Q: The target is a CSD domain-containing protein: MIKGTVDRYNEQNGFGFIKSETGENIFVHYTGIEMSGYKSLKPGQEVEFVIVEGQKGPQAARVRPVEQPVAGTTETSEETPNK

The starting nanobody, numbered sequentially, is: QVQLQESGGGLVQPGGSLRLSCAASGFTFRVGMEYWVRQAPEKGLEWVSTIYLDTGKPYYKDSVKGRFTVSRDNAKNTLYLQMNSLKPEDAAQYYCARIYDDRETGDLYDYRGQGTQVTVSS

Computed backbone of the complex, before any changes:
Amino acid sequence: MIKGTVDRYNEQNGFGFIKSETGENIFVHYTGIEMSGYKSLKPGQEVEFVIVEGQKGPQAARVRPVEQPVAGTTETSEETPNK
Amino acid sequence: QVQLQESGGGLVQPGGSLRLSCAASGFTFRVGMEYWVRQAPEKGLEWVSTIYLDTGKPYYKDSVKGRFTVSRDNAKNTLYLQMNSLKPEDAAQYYCARIYDDRETGDLYDYRGQGTQVTVSS
Repeated sequence: MIKGTVDRYNEQNGFGFIKSETGENIFVHYTGIEMSGYKSLKPGQEVEFVIVEGQKGPQAARVRPVEQPVAGTTETSEETPNK
Repeated sequence: QVQLQESGGGLVQPGGSLRLSCAASGFTFRVGMEYWVRQAPEKGLEWVSTIYLDTGKPYYKDSVKGRFTVSRDNAKNTLYLQMNSLKPEDAAQYYCARIYDDRETGDLYDYRGQGTQVTVSS
């Protein structure tokens, strides 16, 4: 598993980029997100993944959040920015 | 504004060669990759080749590996696809495309050009 941080993710179109721990940006499509119930990523979210061949070449697959050791983390729900 | 313009298609005989070009303008370097897809009549789009803009690393569909070569000329902002040993099954409309980060909208886009026709006639 490779570790990385979500750089960009577009929920409307279901794709984005993950900055790997080696500094490379890797394409991710929502079908490569492997989590219970939700297929959404947030910028800055730490993830682990593998690289596979996709419909546009190499892409991240089996993308999962890295579990934090600190219990009780509450995600900030941002419906819209104040812009 | 990002613009992609394909050229270099045409009619060739089996075993022939063509070099496709994709001129890009108005893009930024934040994140991105460019790729070639093709569409034969009555078929869906088929991925052909990809190159990441930051590394220049190429990647190919198995059916074209060894026959097709993707490359970039950074000075001209132009993507090339060299197609050798062309077969009738390679005949298609070829499109270049890019995943691009538009900071004005805060969104990621997938842009595809108008395409250029490749015809392989025996």

A: None of these binders has been made or assayed; structures and outcomes alike are predictions.

Q: What does p.Met33Trp do in the binder's CDR1?

A: Met33 rests against target Phe27 and Lys56. Tryptophan is expected to hurt, and the starting design stays. No reliable binding arrangement emerges, perhaps because the rigid ring cannot fit where flexible methionine does.

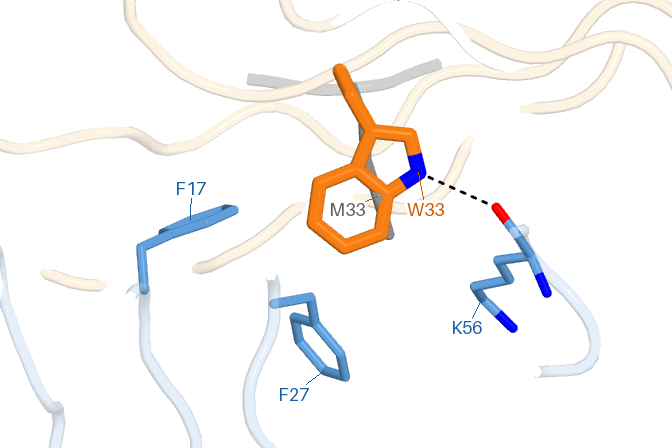
Binder p.Met33Trp beside target Phe17, Phe27 and Lys56, with the old side chain gray, the new orange and target residues blue. In every panel, a dashed line is a polar contact in that particular model; the text counts only contacts that most of the models share.

Q: And p.Asp110Trp in CDR3?

A: Binder Asp110 forms a salt bridge with target Lys56. Predicted affinity decreases sharply, and the mutation is dropped. The binder's placement becomes uncertain; lost charge, added bulk or both could be responsible.

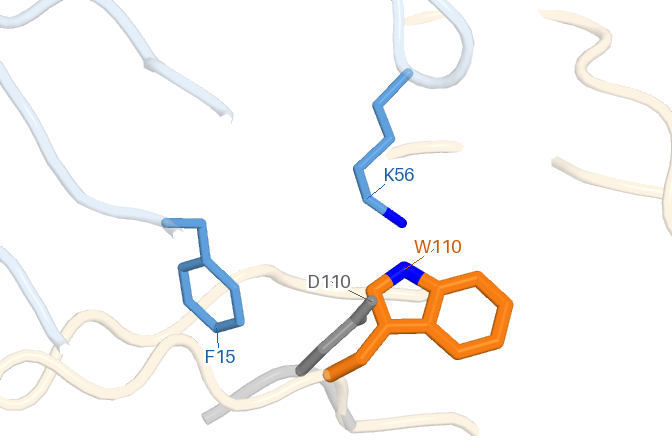
Binder p.Asp110Trp, overlaid on the earlier pose, with target Phe15 and Lys56.

Q: What about p.Gly32Arg in CDR1?

A: Binder Gly32 only grazes target Phe17. Arginine is expected to help, giving the best design so far. It lies against Phe17 and forms a salt bridge with target Asp7, probably using space that glycine leaves empty.

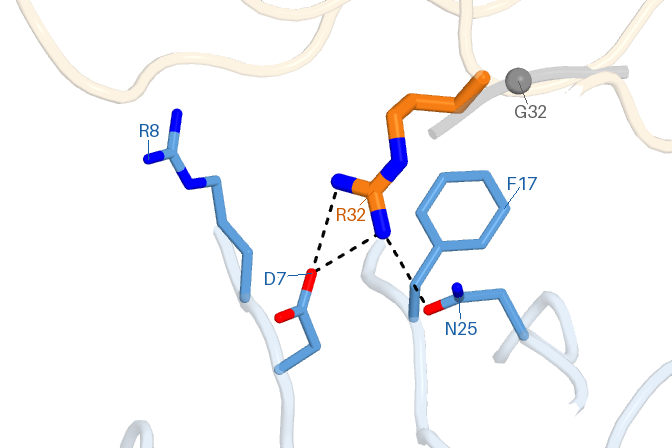
Binder p.Gly32Arg with target Asp7, Arg8, Phe17 and Asn25.

Q: Building on that, how does p.Tyr109Ser fare?

A: Tyr109, in the binder's CDR3, brushes target Asn13. Predicted affinity is about unchanged, so tyrosine stays. Serine skims target Asn13 and Phe15. Binder Leu108 gains packing on target Asn10 while binder Ile99 loses it on target Lys56, changes that may cancel.

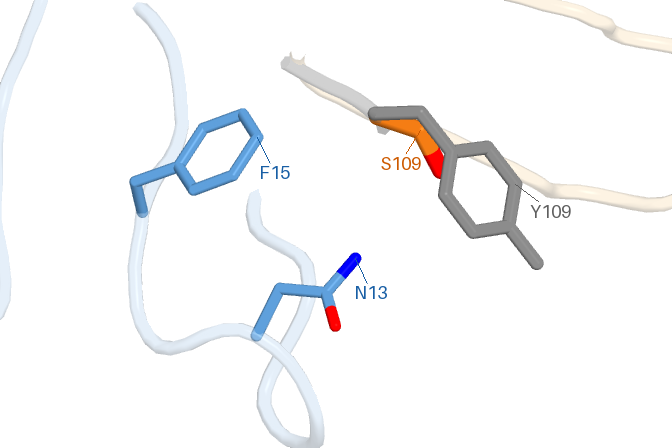
Binder p.Tyr109Ser with target Asn13 and Phe15.

Q: What does reversing a CDR3 charge with p.Arg103Glu do?

A: Binder Arg103 has no lasting contact with the target. The mutation is expected to make little difference and is not kept. Glutamate makes no lasting contact either, which likely explains the indifference.

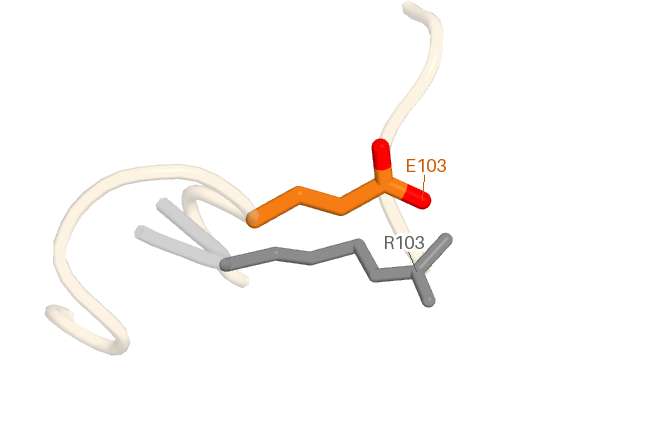
Binder p.Arg103Glu, with no target residue close enough to draw.

Q: And p.Tyr35Thr in CDR1?

A: Binder Tyr35 packs against target Lys56. Predicted affinity decreases, so tyrosine remains. Threonine hardly reaches the lysine, and binder Tyr52 and Leu108 lose packing on target Ile26 and Gly16, respectively. The aromatic ring probably supports lysine's long hydrocarbon stem better.

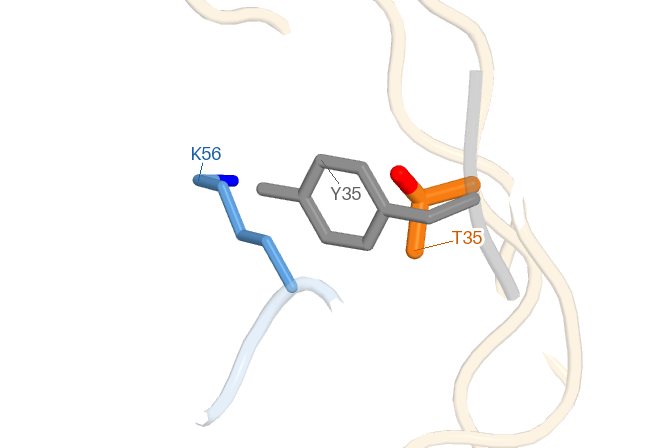
Binder p.Tyr35Thr with target Lys56.

Q: What about a round combining p.Phe29Gly, p.Arg103Glu and p.Thr105Tyr?

A: Binder Phe29 in CDR1 and Arg103 and Thr105 in CDR3 all lack stable target contacts. Predicted affinity increases, and all three mutations join the best design so far. The new residues lack stable contacts too, so contacts do not explain the gain, and no single mutation can take credit.

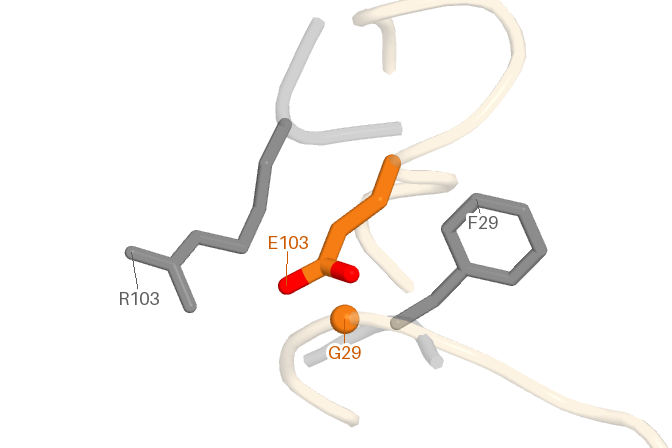
Binder p.Phe29Gly and p.Arg103Glu, with no target residue close enough to draw.

Q: How do p.Arg32Met, p.Lys57Ser and p.Ile99Gln fare together?

A: Binder Arg32 pairs with target Asp7 and covers Phe17, near the target's like-charged Arg8. CDR2's Lys57 pairs with target Glu24, and CDR3's Ile99 touches target Phe15, Phe17, Phe27 and Lys56. The combination is expected to hurt greatly and is discarded. No dependable complex is predicted. Polar glutamine among aromatic rings and the removal of salt bridges are plausible causes, inseparable here.

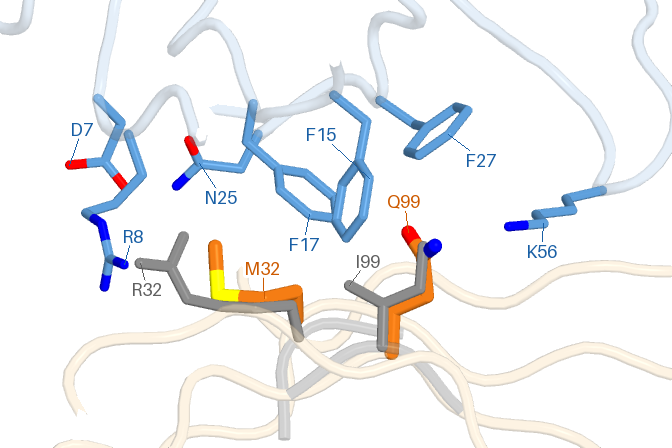
Binder p.Ile99Gln and p.Arg32Met with target Asp7, Arg8, Phe15, Phe17, Phe27 and Lys56.

Q: And p.Arg32Leu with p.Thr50Asp and p.Tyr52Lys?

A: Binder Arg32 sits as before. In CDR2, Thr50 hydrogen-bonds to the target backbone at Lys56; Tyr52 does so at Phe27 and Pro58 while touching target Phe17, Asn25 and Ile26. Predicted affinity decreases steeply, and none is kept. The binder has no convincing placement, possibly because charged residues suit these backbone contacts poorly, though no mutation is isolated.

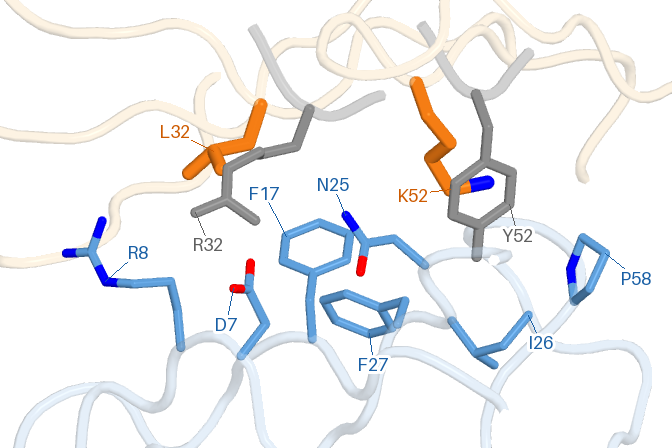
Binder p.Tyr52Lys and p.Arg32Leu with target Asp7, Phe17, Asn25, Ile26, Phe27 and Pro58.

Q: What does p.Leu108Gln do in CDR3?

A: Binder Leu108 nestles against target Arg8, Phe15, Gly16 and Phe17, its backbone hydrogen-bonding to Asn10. Glutamine is expected to hurt, so leucine stays. The backbone bond shifts to target Asn13, Gly16 packing disappears, and binder Asp107 stops packing on target Asn10. This largely aromatic patch seems to prefer a nonpolar partner.

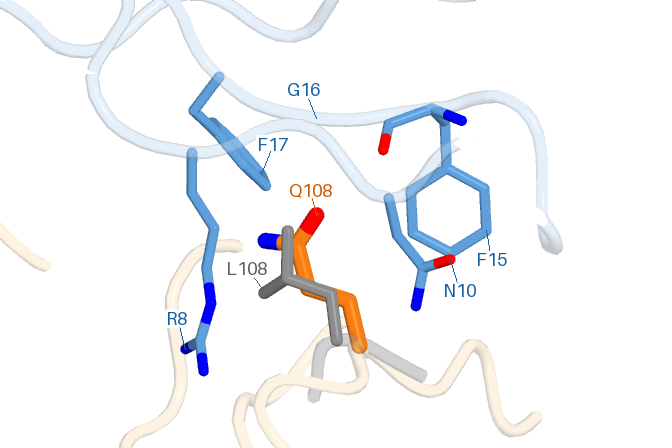
Binder p.Leu108Gln with target Arg8, Asn10, Phe15, Gly16 and Phe17.

Q: What about p.Arg32Ile?

A: Binder Arg32 still engages target Asp7 and Phe17, close to Arg8. Predicted affinity holds roughly level, and arginine is retained. Isoleucine keeps the Phe17 packing without the salt bridge, while binder Met33 loses target Phe27 and binder Tyr52 rearranges its contacts. Packing may be what matters most here, or relief from Arg8 repulsion may offset the lost bridge.

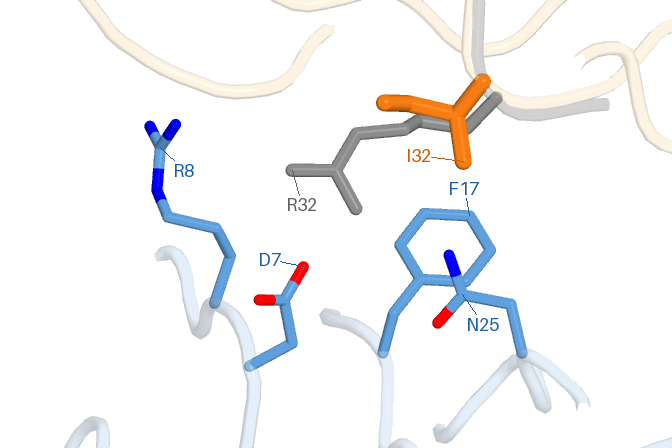
Binder p.Arg32Ile with target Asp7, Arg8, Phe17 and Asn25.

Q: And p.Leu108Trp?

A: Binder Leu108 covers the target patch around Phe15 and Phe17 and bonds to Asn10. Tryptophan is expected to hurt badly and is set aside. It still touches target Arg8 and both rings but loses Gly16 and the backbone bond. Binder Met33, Asp54 and Ile99 also lose contacts, suggesting that its bulk disturbs the wider fit.

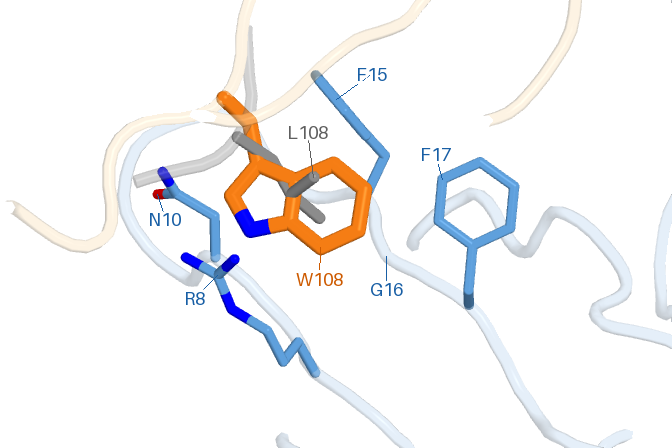
Binder p.Leu108Trp with target Arg8, Asn10, Phe15, Gly16 and Phe17.

Q: How does p.Tyr109Ser fare in the present design?

A: Binder Tyr109 now just brushes target Phe15. Predicted affinity increases, making this the best design so far. Serine touches Phe15 just as lightly, while binder Tyr52 loses packing on target Phe17 and binder Asp107 its hydrogen bond to target Asn10. These contacts do not explain the gain. Given the earlier neutral round, the effect may depend on the surrounding sequence.

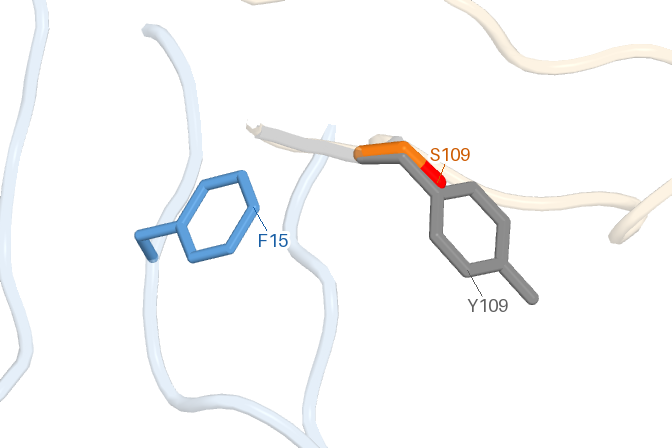
Binder p.Tyr109Ser with target Phe15.

Q: What does p.Arg32Tyr do from there?

A: Binder Arg32 now hydrogen-bonds to target Asn25 alongside its earlier contacts. Predicted affinity decreases, so arginine stays. Tyrosine leans on target Arg8 and Phe17, and binder Arg30 takes over the bridge to Asp7, but binder Gly106 loses its backbone bond to Arg8. The broad ring may crowd a spot that accepts arginine or isoleucine.

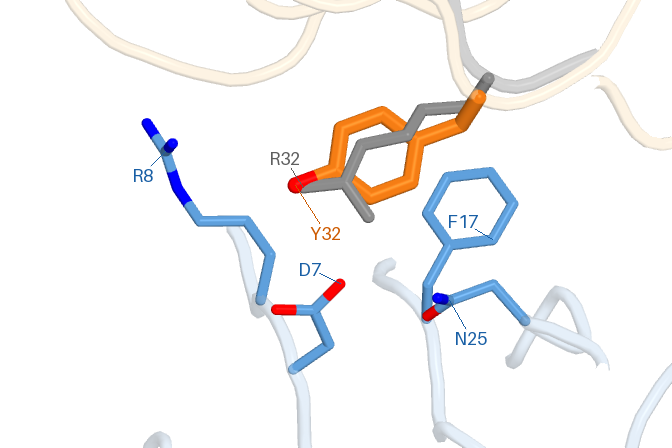
Binder p.Arg32Tyr with target Asp7, Arg8, Phe17 and Asn25.

Q: What about p.Met33Lys, p.Tyr105Leu and p.Leu108Lys together?

A: Binder Met33 touches target Phe17, Phe27 and Lys56, binder Tyr105 now hydrogen-bonds to target Gln12 and Asn13, and binder Leu108 covers its aromatic patch. The set is expected to hurt severely and is dropped. No trustworthy arrangement emerges. Burying lysines near the target's positive Arg8 and Lys56 is probably costly, though individual effects are unknown.

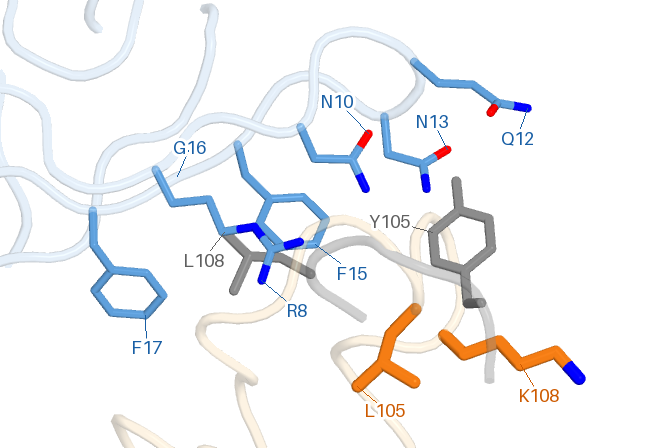
Binder p.Leu108Lys and p.Tyr105Leu, overlaid on the earlier pose, with target Arg8, Gln12, Asn13, Phe15 and Phe17.

Q: And p.Arg30Lys, p.Thr50Asp and p.Leu108Trp?

A: CDR1's Arg30 grazes target Asp7 and Asn25, while binder Thr50 and Leu108 hold the target's Lys56 backbone and aromatic patch, respectively. Predicted affinity decreases greatly, and none is carried forward. The complex is too uncertain to read contacts from. Since p.Leu108Trp alone is expected to hurt badly, it may suffice to explain this.

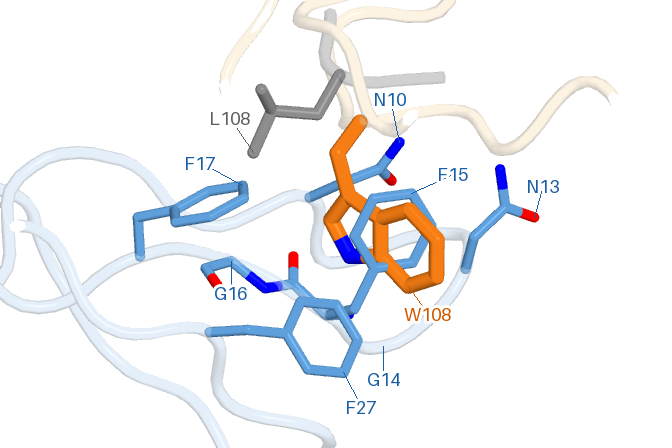
Binder p.Leu108Trp, overlaid on the earlier pose, with target Asn10, Asn13, Phe15, Gly16, Phe17 and Phe27.

Q: Which design is best overall?

A: The one carrying p.Phe29Gly, p.Gly32Arg, p.Arg103Glu, p.Thr105Tyr and p.Tyr109Ser. Its interface is confidently modelled, and its predicted affinity is far above the starting design's.

Its sequence is: QVQLQESGGGLVQPGGSLRLSCAASGFTGRVRMEYWVRQAPEKGLEWVSTIYLDTGKPYYKDSVKGRFTVSRDNAKNTLYLQMNSLKPEDAAQYYCARIYDDEEYGDLSDYRGQGTQVTVSS

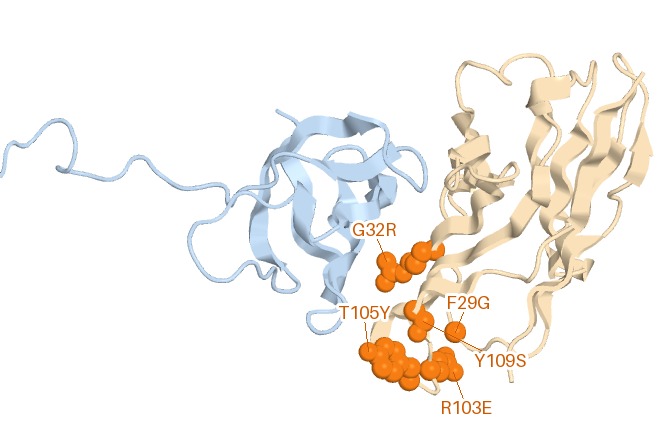
The whole complex, target pale blue and binder pale orange, with side chains that differ from the start as orange spheres.

Q: What does this target want from a binder?

A: The predictions favor medium-sized nonpolar side chains over target Phe15, Phe17 and Phe27, supplied by binder Met33, Ile99 and Leu108. Binder position 32 should reach Phe17 too, with arginine or isoleucine rather than tyrosine.

Around target Lys56, they favor keeping the binder's aromatic Tyr35 and Trp47, hydrogen-bonding Thr50 and acidic Asp110. Binder Tyr52 bonds to the target backbone, and binder Asp101 and Asp107 pair with target Arg8. Of these, only Tyr35 and Asp110 are varied alone.

The predictions argue against tryptophan at binder positions 33, 108 and 110, glutamine at 108 and threonine at 35. Combined mutations also suggest, less firmly, avoiding new charges at 33, 50, 52 and 108. Positions with little target contact, such as 109, remain worth varying, even after a neutral result in another background.